Designing a minibinder against RimM

The target is the ribosome maturation factor RimM from Bacteroidota, possibly just one domain of it. Its sequence is: MRTIGRIAKTYGFEGAVVVRSESGITGEPQQGEPVFVVTDGIPVPFFTREAYLTTPDTLIISFDDYLTPESVAHLKGCEVRTEAGGESGEDLESLEGFMLTDTNSGLSGHITGVIRNPGQLMAVAVISGEEVLIPLHPDLIISVDRKRKTIRMALPEGLISLND

The first parent sequence is a 73-residue minibinder with a helix and four strands: RSDREKMVELGKEMIEIIEKEGLKVEKVKRQDAPRMIQFTYLIKNKKGEELLLALRGKMKDGKIEKIELYFIN

Here is the predicted structure of the unmutated complex.
């Protein structure tokens, strides 16, 4: 993770905050991109709704689901970080068309697409008639069988079955 | 039971799954907003490296609309 700066204050009436950087900010987070606000020693992801630079050292950012100054006031003084860049596994992007099986629930479904989000690959899988976004992270993958075009993952049961 | 309560149960189940796979949950942080509940897990992998997992439930009209899972190194 890479430090952007610290939250100096709330901004406006729609839940934006001012982030100040001592060393400059080289790029705005994109819409939907997580930034990590350090609270209680944990880099908690907040998902960018809108972000823009007003100067090279000042970012105005708002977060999805946080729509009022009151909802973000407690973040004043918190450090803000972004994901460090890294290479993704190109083999994991080739999983479109694979059958994904969740070993915890026994449910399965076809991967209809792979989406690259900042810092992770996401599978779009249709399981029990519902689209589910599943991170393709090596620590969740139990096995990949490229001959049979299957992938086995360990997912929380409720992730898949909450749409029933 | 409410859909928020279903998300709380999912958050507990997530800890069990993480630990069953040989990872260690160091800390958990819960966030609530009118249309969202999120759990952030600070995890150590088998190599002792830190990982973040975020389990995020989005709600519409009091029902779960979408569940997202993020893994960050």
């Amino acid at each position: 993770m890479r430090t952007i700066g610290r939250i100096a204050k709330t901004y406006g009436f729609e839940g934006a905050v001012v982030v100040r950087s001592e060393s400059g900010i080289t790029g705005e987070p994109q819409q939907g991109e997580p930034v990590f606000v350090v609270t209680d020693g944990i880099p908690v992801p907040f998902f960018t709704r809108e972000a823009y630079l007003t100067t090279p050292d000042t970012l105005i950012i708002s977060f999805d689901d946080y729509l009022t100054p009151e909802s973000v006031a407690h973040l004043k003084g918190c450090e803000v970080r972004t994901e460090a860049g890294g290479e993704s596994g190109e083999d994991l992007e080739s999983l479109e068309g694979f059958m994904l099986t969740d070993t915890n629930s026994g449910l399965s479904g076809h991967i209809t697409g792979v989406i690259r989000n900042p810092g992770q690959l996401m599978a779009v899988a249709v399981i029990s008639g519902e689209e589910v976004l599943i991170p393709l992270h090596p620590d969740l993958i139990i096995s990949v069988d490229r001959k049979r075009k299957t992938i086995r993952m360990a997912l929380p049961e409720g992730l898949i079955s909450l749409n029933d | 039971r409410s859909d928020r309560e279903k998300m709380v149960e999912l958050g507990k189940e997530m800890i069990e799954i993480i630990e069953k796979e040989g990872l260690k949950v160091e800390k958990v942080k819960r966030q609530d907003a009118p249309r969202m509940i999120q759990f952030t897990y600070l995890i150590k992998n088998k190599k002792g490296e830190e990982l973040l997992l975020a389990l995020r439930g989005k709600m519409k009209d009091g029902k779960i609309e979408k569940i997202e899972l993020y893994f960050i190194n």

The binder's strands initially cover the target's Phe36, its stretch from Asp40 to Phe47, and the loop holding Asp65 and Tyr66, while the binder's helix lies near the target's Pro156 and Leu159. All structures and binding effects here are computed, not measured, and may be mistaken. Each design mutates the binder and is compared with the parent sequence, which changes only when a design improves on it.

Q: What do L10I and Y70E do? The binder's helical Leu10 touches the target's Pro156, Gly158 and Leu159, and its fourth-strand Tyr70 touches the target's Phe47 and Gln120.

A: The predicted effect is strongly negative, and no reliable binding arrangement emerges. Replacing an aromatic ring with a charge beside the target's Phe47 may be costly, though isoleucine, which suits helices less than leucine, could share the blame.

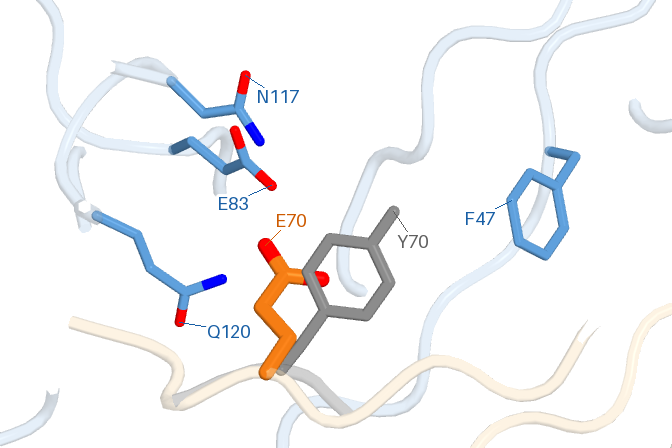
Y70E near the target's Phe47, Glu83, Asn117 and Gln120, with the old side chain gray, the new one orange and target residues blue. The close-ups each come from a single predicted structure, whose polar contacts are dashed; the discussion ignores those that don't recur across predictions.

Q: How about S2T with M36L? The binder's Ser2 has no lasting target contact, while Met36, on its second strand, rests against the target's Asp65 and Tyr66.

A: This design is expected to be a stronger binder and becomes the parent sequence. Leu36 keeps the same partners, Thr2 stays free, and the binder's Arg56 loses its salt bridge to the target's Asp64. The contacts do not explain the gain.

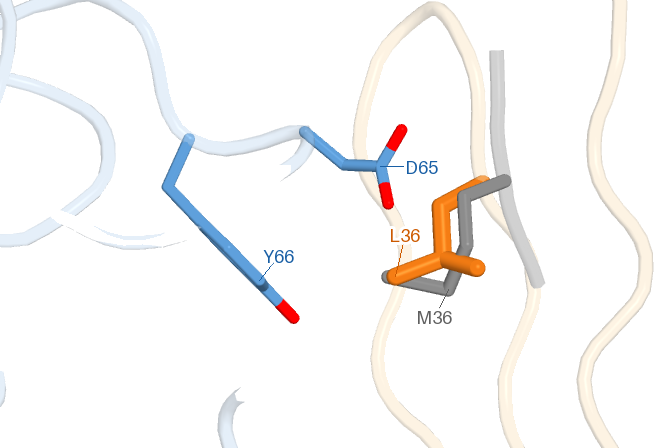
M36L beside the target's Asp65 and Tyr66.

Q: What follows from L52F and I67Q? On the third strand, Leu52 meets the target's Met1, Phe36 and Pro43. On the fourth, Ile67 touches the target's Leu162 and forms a backbone hydrogen bond with its Asn163.

A: The predicted effect is about neutral, so the parent sequence stays. The binder shifts, Phe52 lies against the target's Ile42 and Pro43, and Gln67 loses contact. New contacts, including a hydrogen bond from the binder's Glu21 to the target's Ser161, may offset the losses.

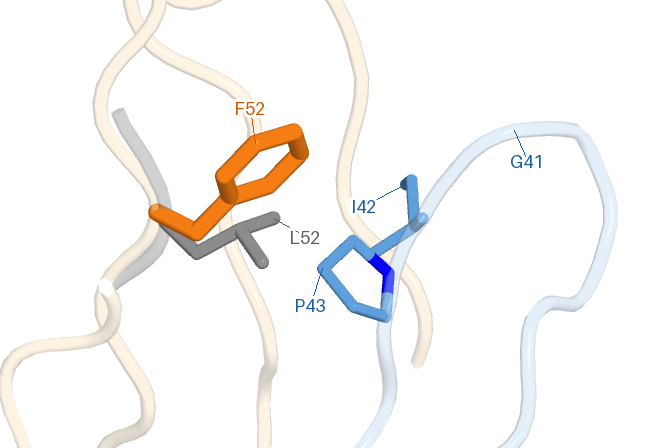
L52F near the target's Gly41, Ile42 and Pro43, with the old binder laid onto the new pose.

Q: And L52M alone, replacing that same leucine beside the target's Met1, Phe36 and Pro43?

A: A weaker binder is expected. Met52 keeps the target's Phe36 and reaches its Pro45, but leaves the other partners. Although the binder gains hydrogen bonds elsewhere, flexible methionine may fit this nonpolar patch less snugly than leucine.

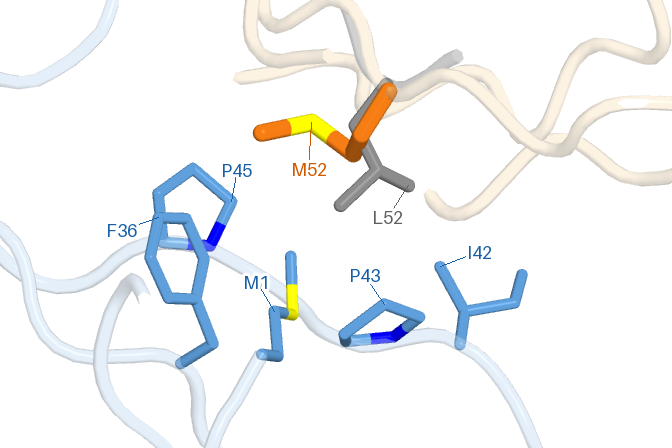
L52M among the target's Met1, Phe36, Ile42, Pro43 and Pro45.

Q: What happens with K29N and L36K? Lys29, on the first strand, forms a salt bridge with the target's Asp40 and touches its Val44. Leu36 sits against the target's Asp65 and Tyr66.

A: The predicted effect is negative. Asn29 retains the contact with the target's Val44 but cannot form the salt bridge, while Lys36 keeps leucine's neighbors. The lost charge pair is a plausible cause, though either mutation could contribute.

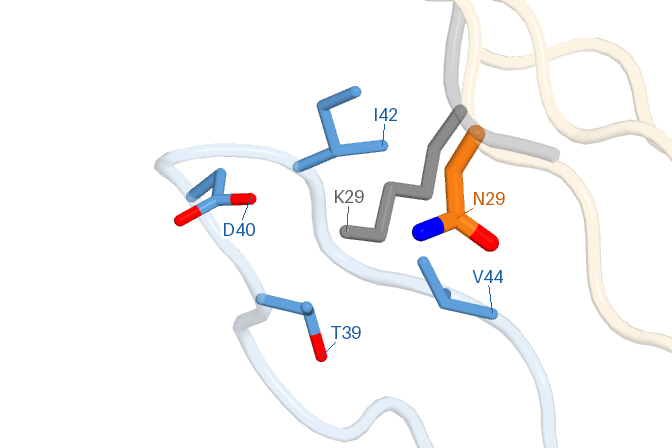
K29N near the target's Thr39, Asp40, Ile42 and Val44.

Q: How do Q31R and I67M fare? First-strand Gln31 touches the target's Val44 and hydrogen-bonds to its Tyr66, while Ile67 lies against the target's Leu162 and Asn163.

A: The design is expected to be a weaker binder. Arg31 stays on the target's Val44 and moves its hydrogen bond to the target's His74, while Met67 makes no lasting contact. The exchanged bond may be worth too little to cover that loss.

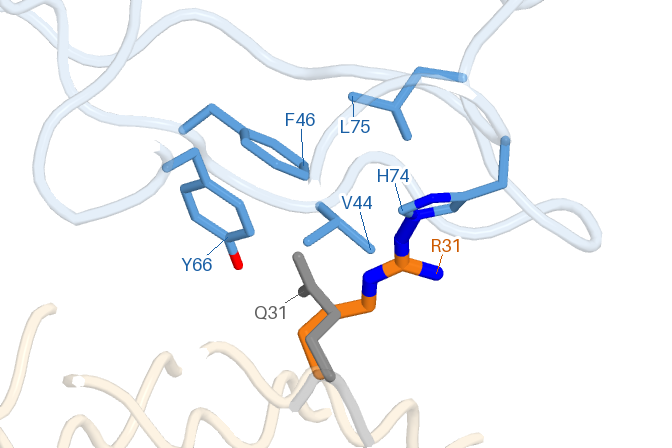
Q31R among the target's Val44, Phe46, Tyr66, His74 and Leu75.

Q: What about Q31M with L69S? Gln31 again starts against the target's Val44 and Tyr66, and fourth-strand Leu69 touches the target's Pro135.

A: Here the predicted effect is positive, giving a new parent sequence. Met31 settles against the target's Phe46 and His74, and Ser69 against its Ile115. The binder shifts: its helix gives up contacts with the target's Pro156 to Gly158, its Leu10 reaches the target's Leu133, and its Arg1 pairs with the target's Glu130. Methionine probably suits the aromatic neighbors, and small serine may allow the new seating, but their contributions cannot be separated.

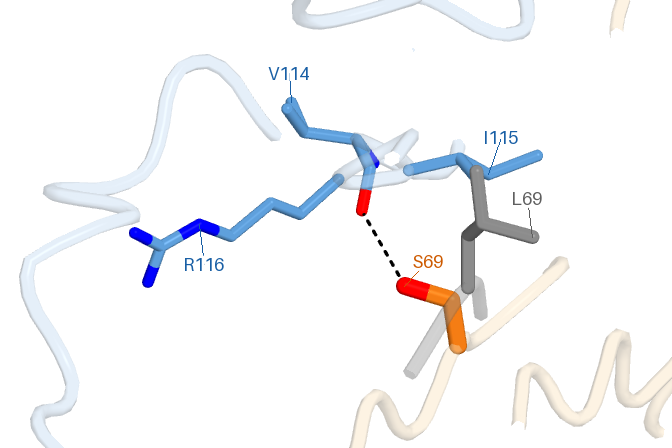
L69S beside the target's Val114, Ile115 and Arg116, with the old binder laid onto the new pose.

Q: What comes of I64L and Y70Q, both on the fourth strand? Ile64 now touches the target's Glu131, and Tyr70 lies against its Pro34, Phe36 and Phe47.

A: A much weaker binder is expected. Leu64 loses contact, Gln70 keeps only the target's Phe47, and the binder moves away from the target's Glu130 and Leu133. As with glutamate earlier, a polar chain seems a poor substitute for the ring, although neither substitution is tested alone.

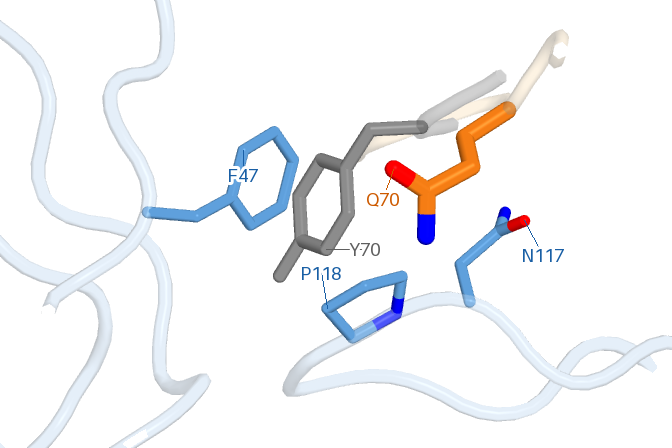
Y70Q near the target's Phe47, Asn117 and Pro118, with the old binder laid onto the new pose.

Q: What does K29D do by itself? Lys29 pairs with the target's Asp40 and rests on its Ile42 and Val44.

A: Its predicted effect is negative. Asp29 keeps the nonpolar contacts and hydrogen-bonds to the target's Thr39, but the salt bridge disappears. Together with the asparagine design, this suggests that a positive charge belongs opposite the target's Asp40.

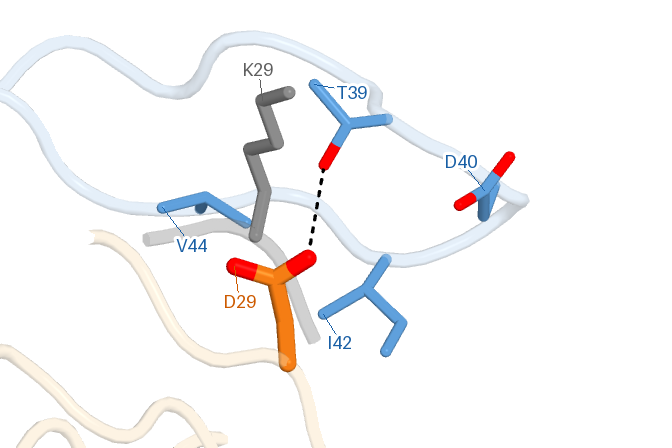
K29D near the target's Thr39, Asp40, Ile42 and Val44.

Q: How do I64T and F71K work out? Ile64 contacts the target's Glu131, and Phe71, further along the fourth strand, lies on its Pro118.

A: This design is expected to be a far weaker binder. Neither new residue holds a target contact, and the binder shifts off the target's Glu130 and Leu133. Aromatic rings pack well against proline, so losing phenylalanine may matter, as may shrinking the isoleucine.

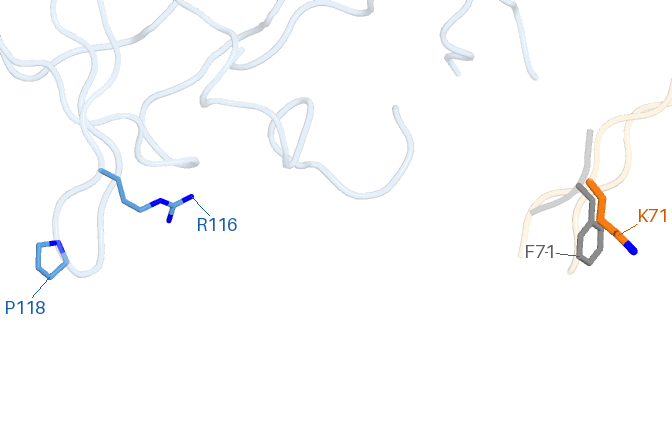
F71K beside the target's Arg116 and Pro118.

Q: What if L52M is paired with I67E? Leu52 touches the target's Phe36 and Pro43, and Ile67 now rests on its Ile115 and Val124.

A: The pair has a negative predicted effect. Met52 again trades the target's Pro43 for Pro45, Glu67 loses contact, and the binder shifts. A charge probably suits that nonpolar surface poorly, but L52M is already unfavorable alone in an earlier parent sequence.

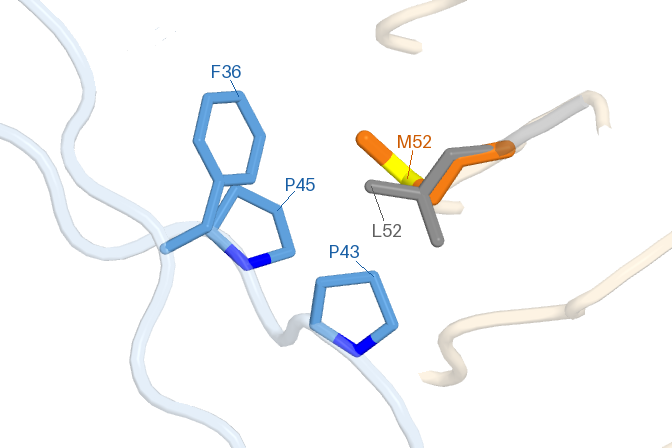
L52M near the target's Phe36, Pro43 and Pro45, with the old binder laid onto the new pose.

Q: What about the third-strand neighbors L51I and L52F? Leu51 touches the target's Pro118, and Leu52 its Phe36 and Pro43.

A: The expectation is a weaker binder. Ile51 loses contact, Phe52 exchanges the target's Phe36 for Ile42, and the binder's Phe71 also leaves the target's Pro118. Since L52F appears earlier in a neutral design, the lost packing around that proline may be the larger problem.

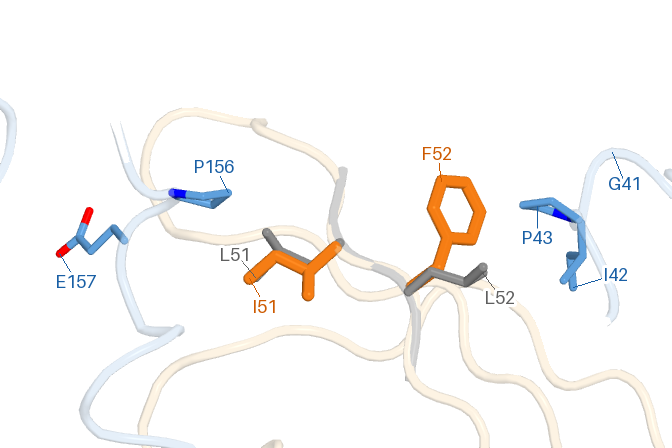
L52F and L51I with the target's Gly41, Ile42, Pro43, Pro156 and Glu157, the old binder laid onto the new pose.

Q: What does K27P do on the first strand, where Lys27 lies against the target's Ile42?

A: The predicted effect is severely negative, with no dependable placement of the binder. Proline lacks a backbone amide hydrogen and restricts the chain's shape, so it probably disrupts the strand as well as removing lysine's contact.

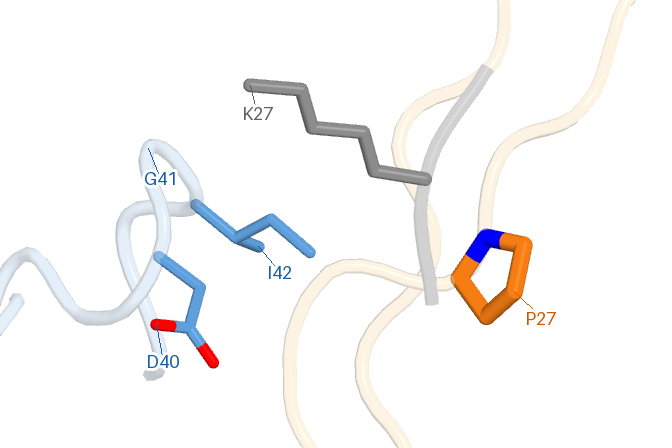
K27P near the target's Asp40, Gly41 and Ile42, with the variant laid onto the earlier pose.

Q: And Q38L? Gln38, on the second strand, hydrogen-bonds to the backbone of the target's Pro45.

A: This single mutation is expected to give a much weaker binder. Leu38 touches the same proline, but its side chain cannot hydrogen-bond, and the binder shifts away from the target's Glu130 and Leu133. Glutamine's bond likely positions the sheet in a way that packing alone cannot.

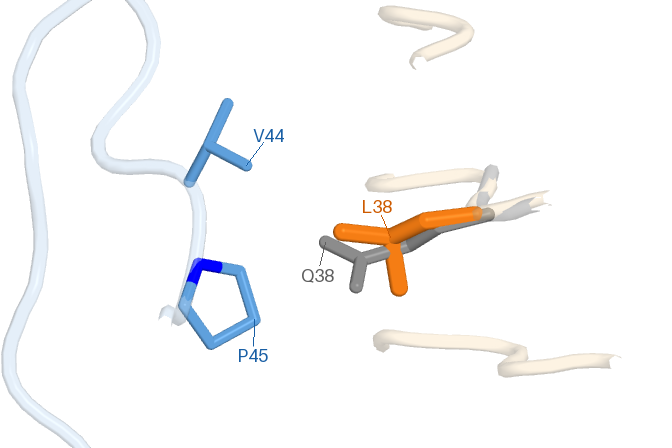
Q38L beside the target's Val44 and Pro45, with the old binder laid onto the new pose.

Q: What results from A33V? Ala33, on the first strand, touches the target's Tyr66.

A: The predicted effect is positive, and this becomes the parent sequence. Val33 stays on the target's Tyr66, joined by the binder's Met31, which leaves the target's His74. The binder's Arg35 also reaches the target's Asp65 and Leu67. Valine favors strands and offers more nonpolar surface, which may tighten this corner.

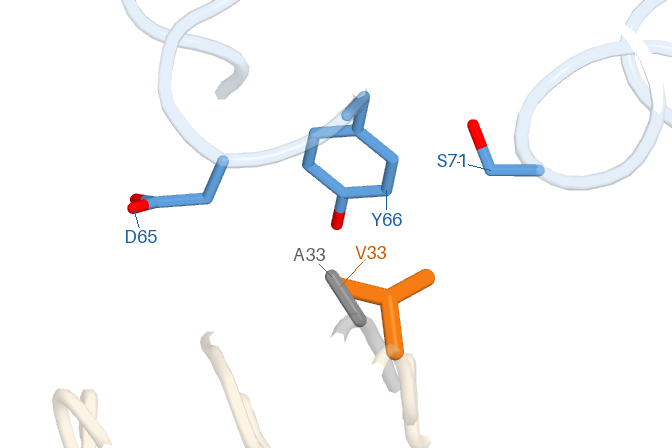
A33V near the target's Asp65, Tyr66 and Ser71.

Q: How do I18L and L36I compare? Helical Ile18 only grazes the target's Asn117, while Leu36 rests against its Asp65 and Tyr66.

A: They are expected to make a weaker binder. Leu18 just brushes the target's Leu140, and Ile36 keeps leucine's partners. The contacts offer no clear explanation.

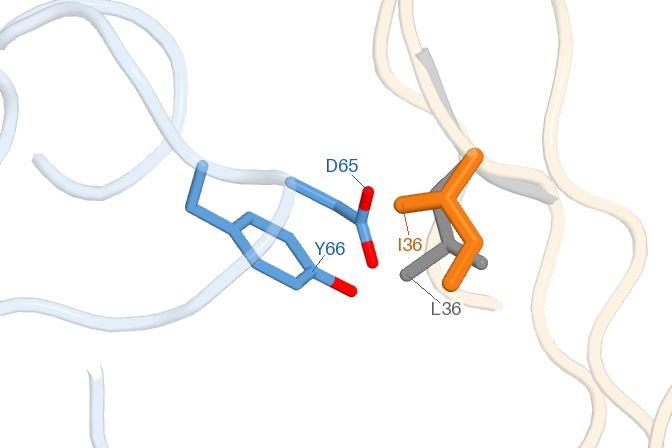
L36I beside the target's Asp65 and Tyr66, with the old binder laid onto the new pose.

Q: What happens with K6D and V33Y? Helical Lys6 hydrogen-bonds to the backbone of the target's Gly129, and Val33 touches its Tyr66.

A: The predicted effect is strongly negative. Asp6 loses contact, Tyr33 spreads over the target's Asp65, Tyr66 and Ser71, and the shifted helix leaves the target's Leu133 and Ile115. Aspartate may be repelled by the target's Glu130 and Glu131, or tyrosine may be too bulky for the previous seating.

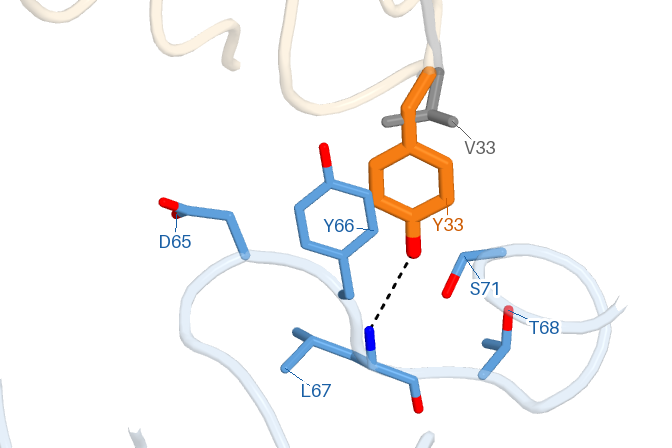
V33Y near the target's Asp65, Tyr66, Leu67, Thr68 and Ser71, with the old binder laid onto the new pose.

Q: What do E13F and V28N bring? Helical Glu13 lies against the target's Leu133, and first-strand Val28 lightly brushes its Ile42.

A: A far weaker binder is expected. Neither replacement keeps a target contact, and the shifted binder loses its links to the target's Gly129, Glu130 and Leu133. The bulky ring may unseat the helix, or asparagine may destabilize the strand.

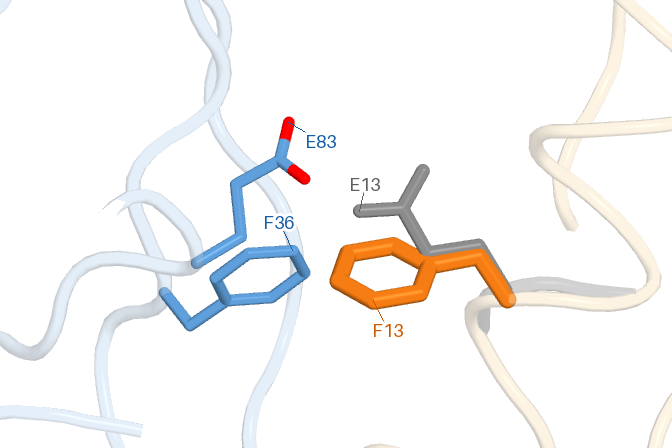
E13F with the target's Phe36 and Glu83, the old binder laid onto the new pose.

The best design overall carries S2T, Q31M, A33V, M36L and L69S. It is expected to be a much stronger binder than the starting design, and its interface is modelled with confidence. Its sequence is: RTDREKMVELGKEMIEIIEKEGLKVEKVKRMDVPRLIQFTYLIKNKKGEELLLALRGKMKDGKIEKIESYFIN

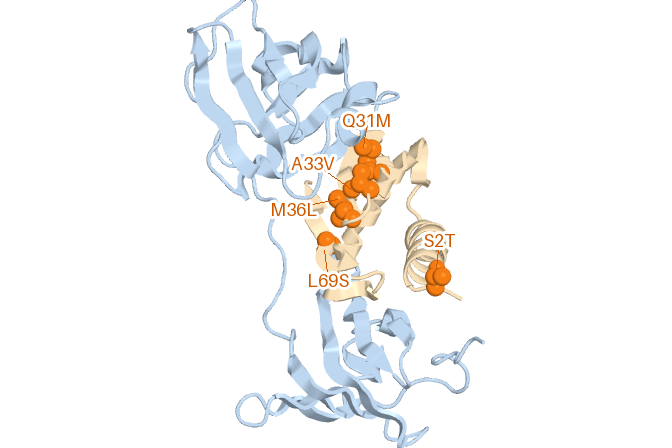
The final complex, with the target pale blue, the binder pale orange and side chains that differ from the start as orange spheres.

For this target, the predictions favor nonpolar packing held in place by well-positioned polar groups. The clearest evidence comes from single mutations: the binder's Gln38 to hydrogen-bond with the backbone of the target's Pro45, Lys29 to pair with the target's Asp40, Leu52 against the target's Phe36 and Pro43, and Val33 on the target's Tyr66.

Paired mutations give less certain support to the binder's Met31 and Leu36 around the target's Tyr66, a small Ser69 beside the target's Ile115, aromatic Tyr70 on the target's Phe36 and Phe47, and Leu51 and Phe71 on the target's Pro118. In the final model, the binder's Leu10, Met14 and Ile17 cover the target's Ile115, Met122 and Leu133, with the binder's Arg1 and Lys6 holding the loop around the target's Glu130.

The predictions argue against proline at binder position 27, a negative charge at 29, leucine at 38 and methionine at 52. More tentatively, they discourage replacing the rings at 70 and 71 with polar side chains, or the isoleucines at 64 and 67 with residues that lose touch with the target.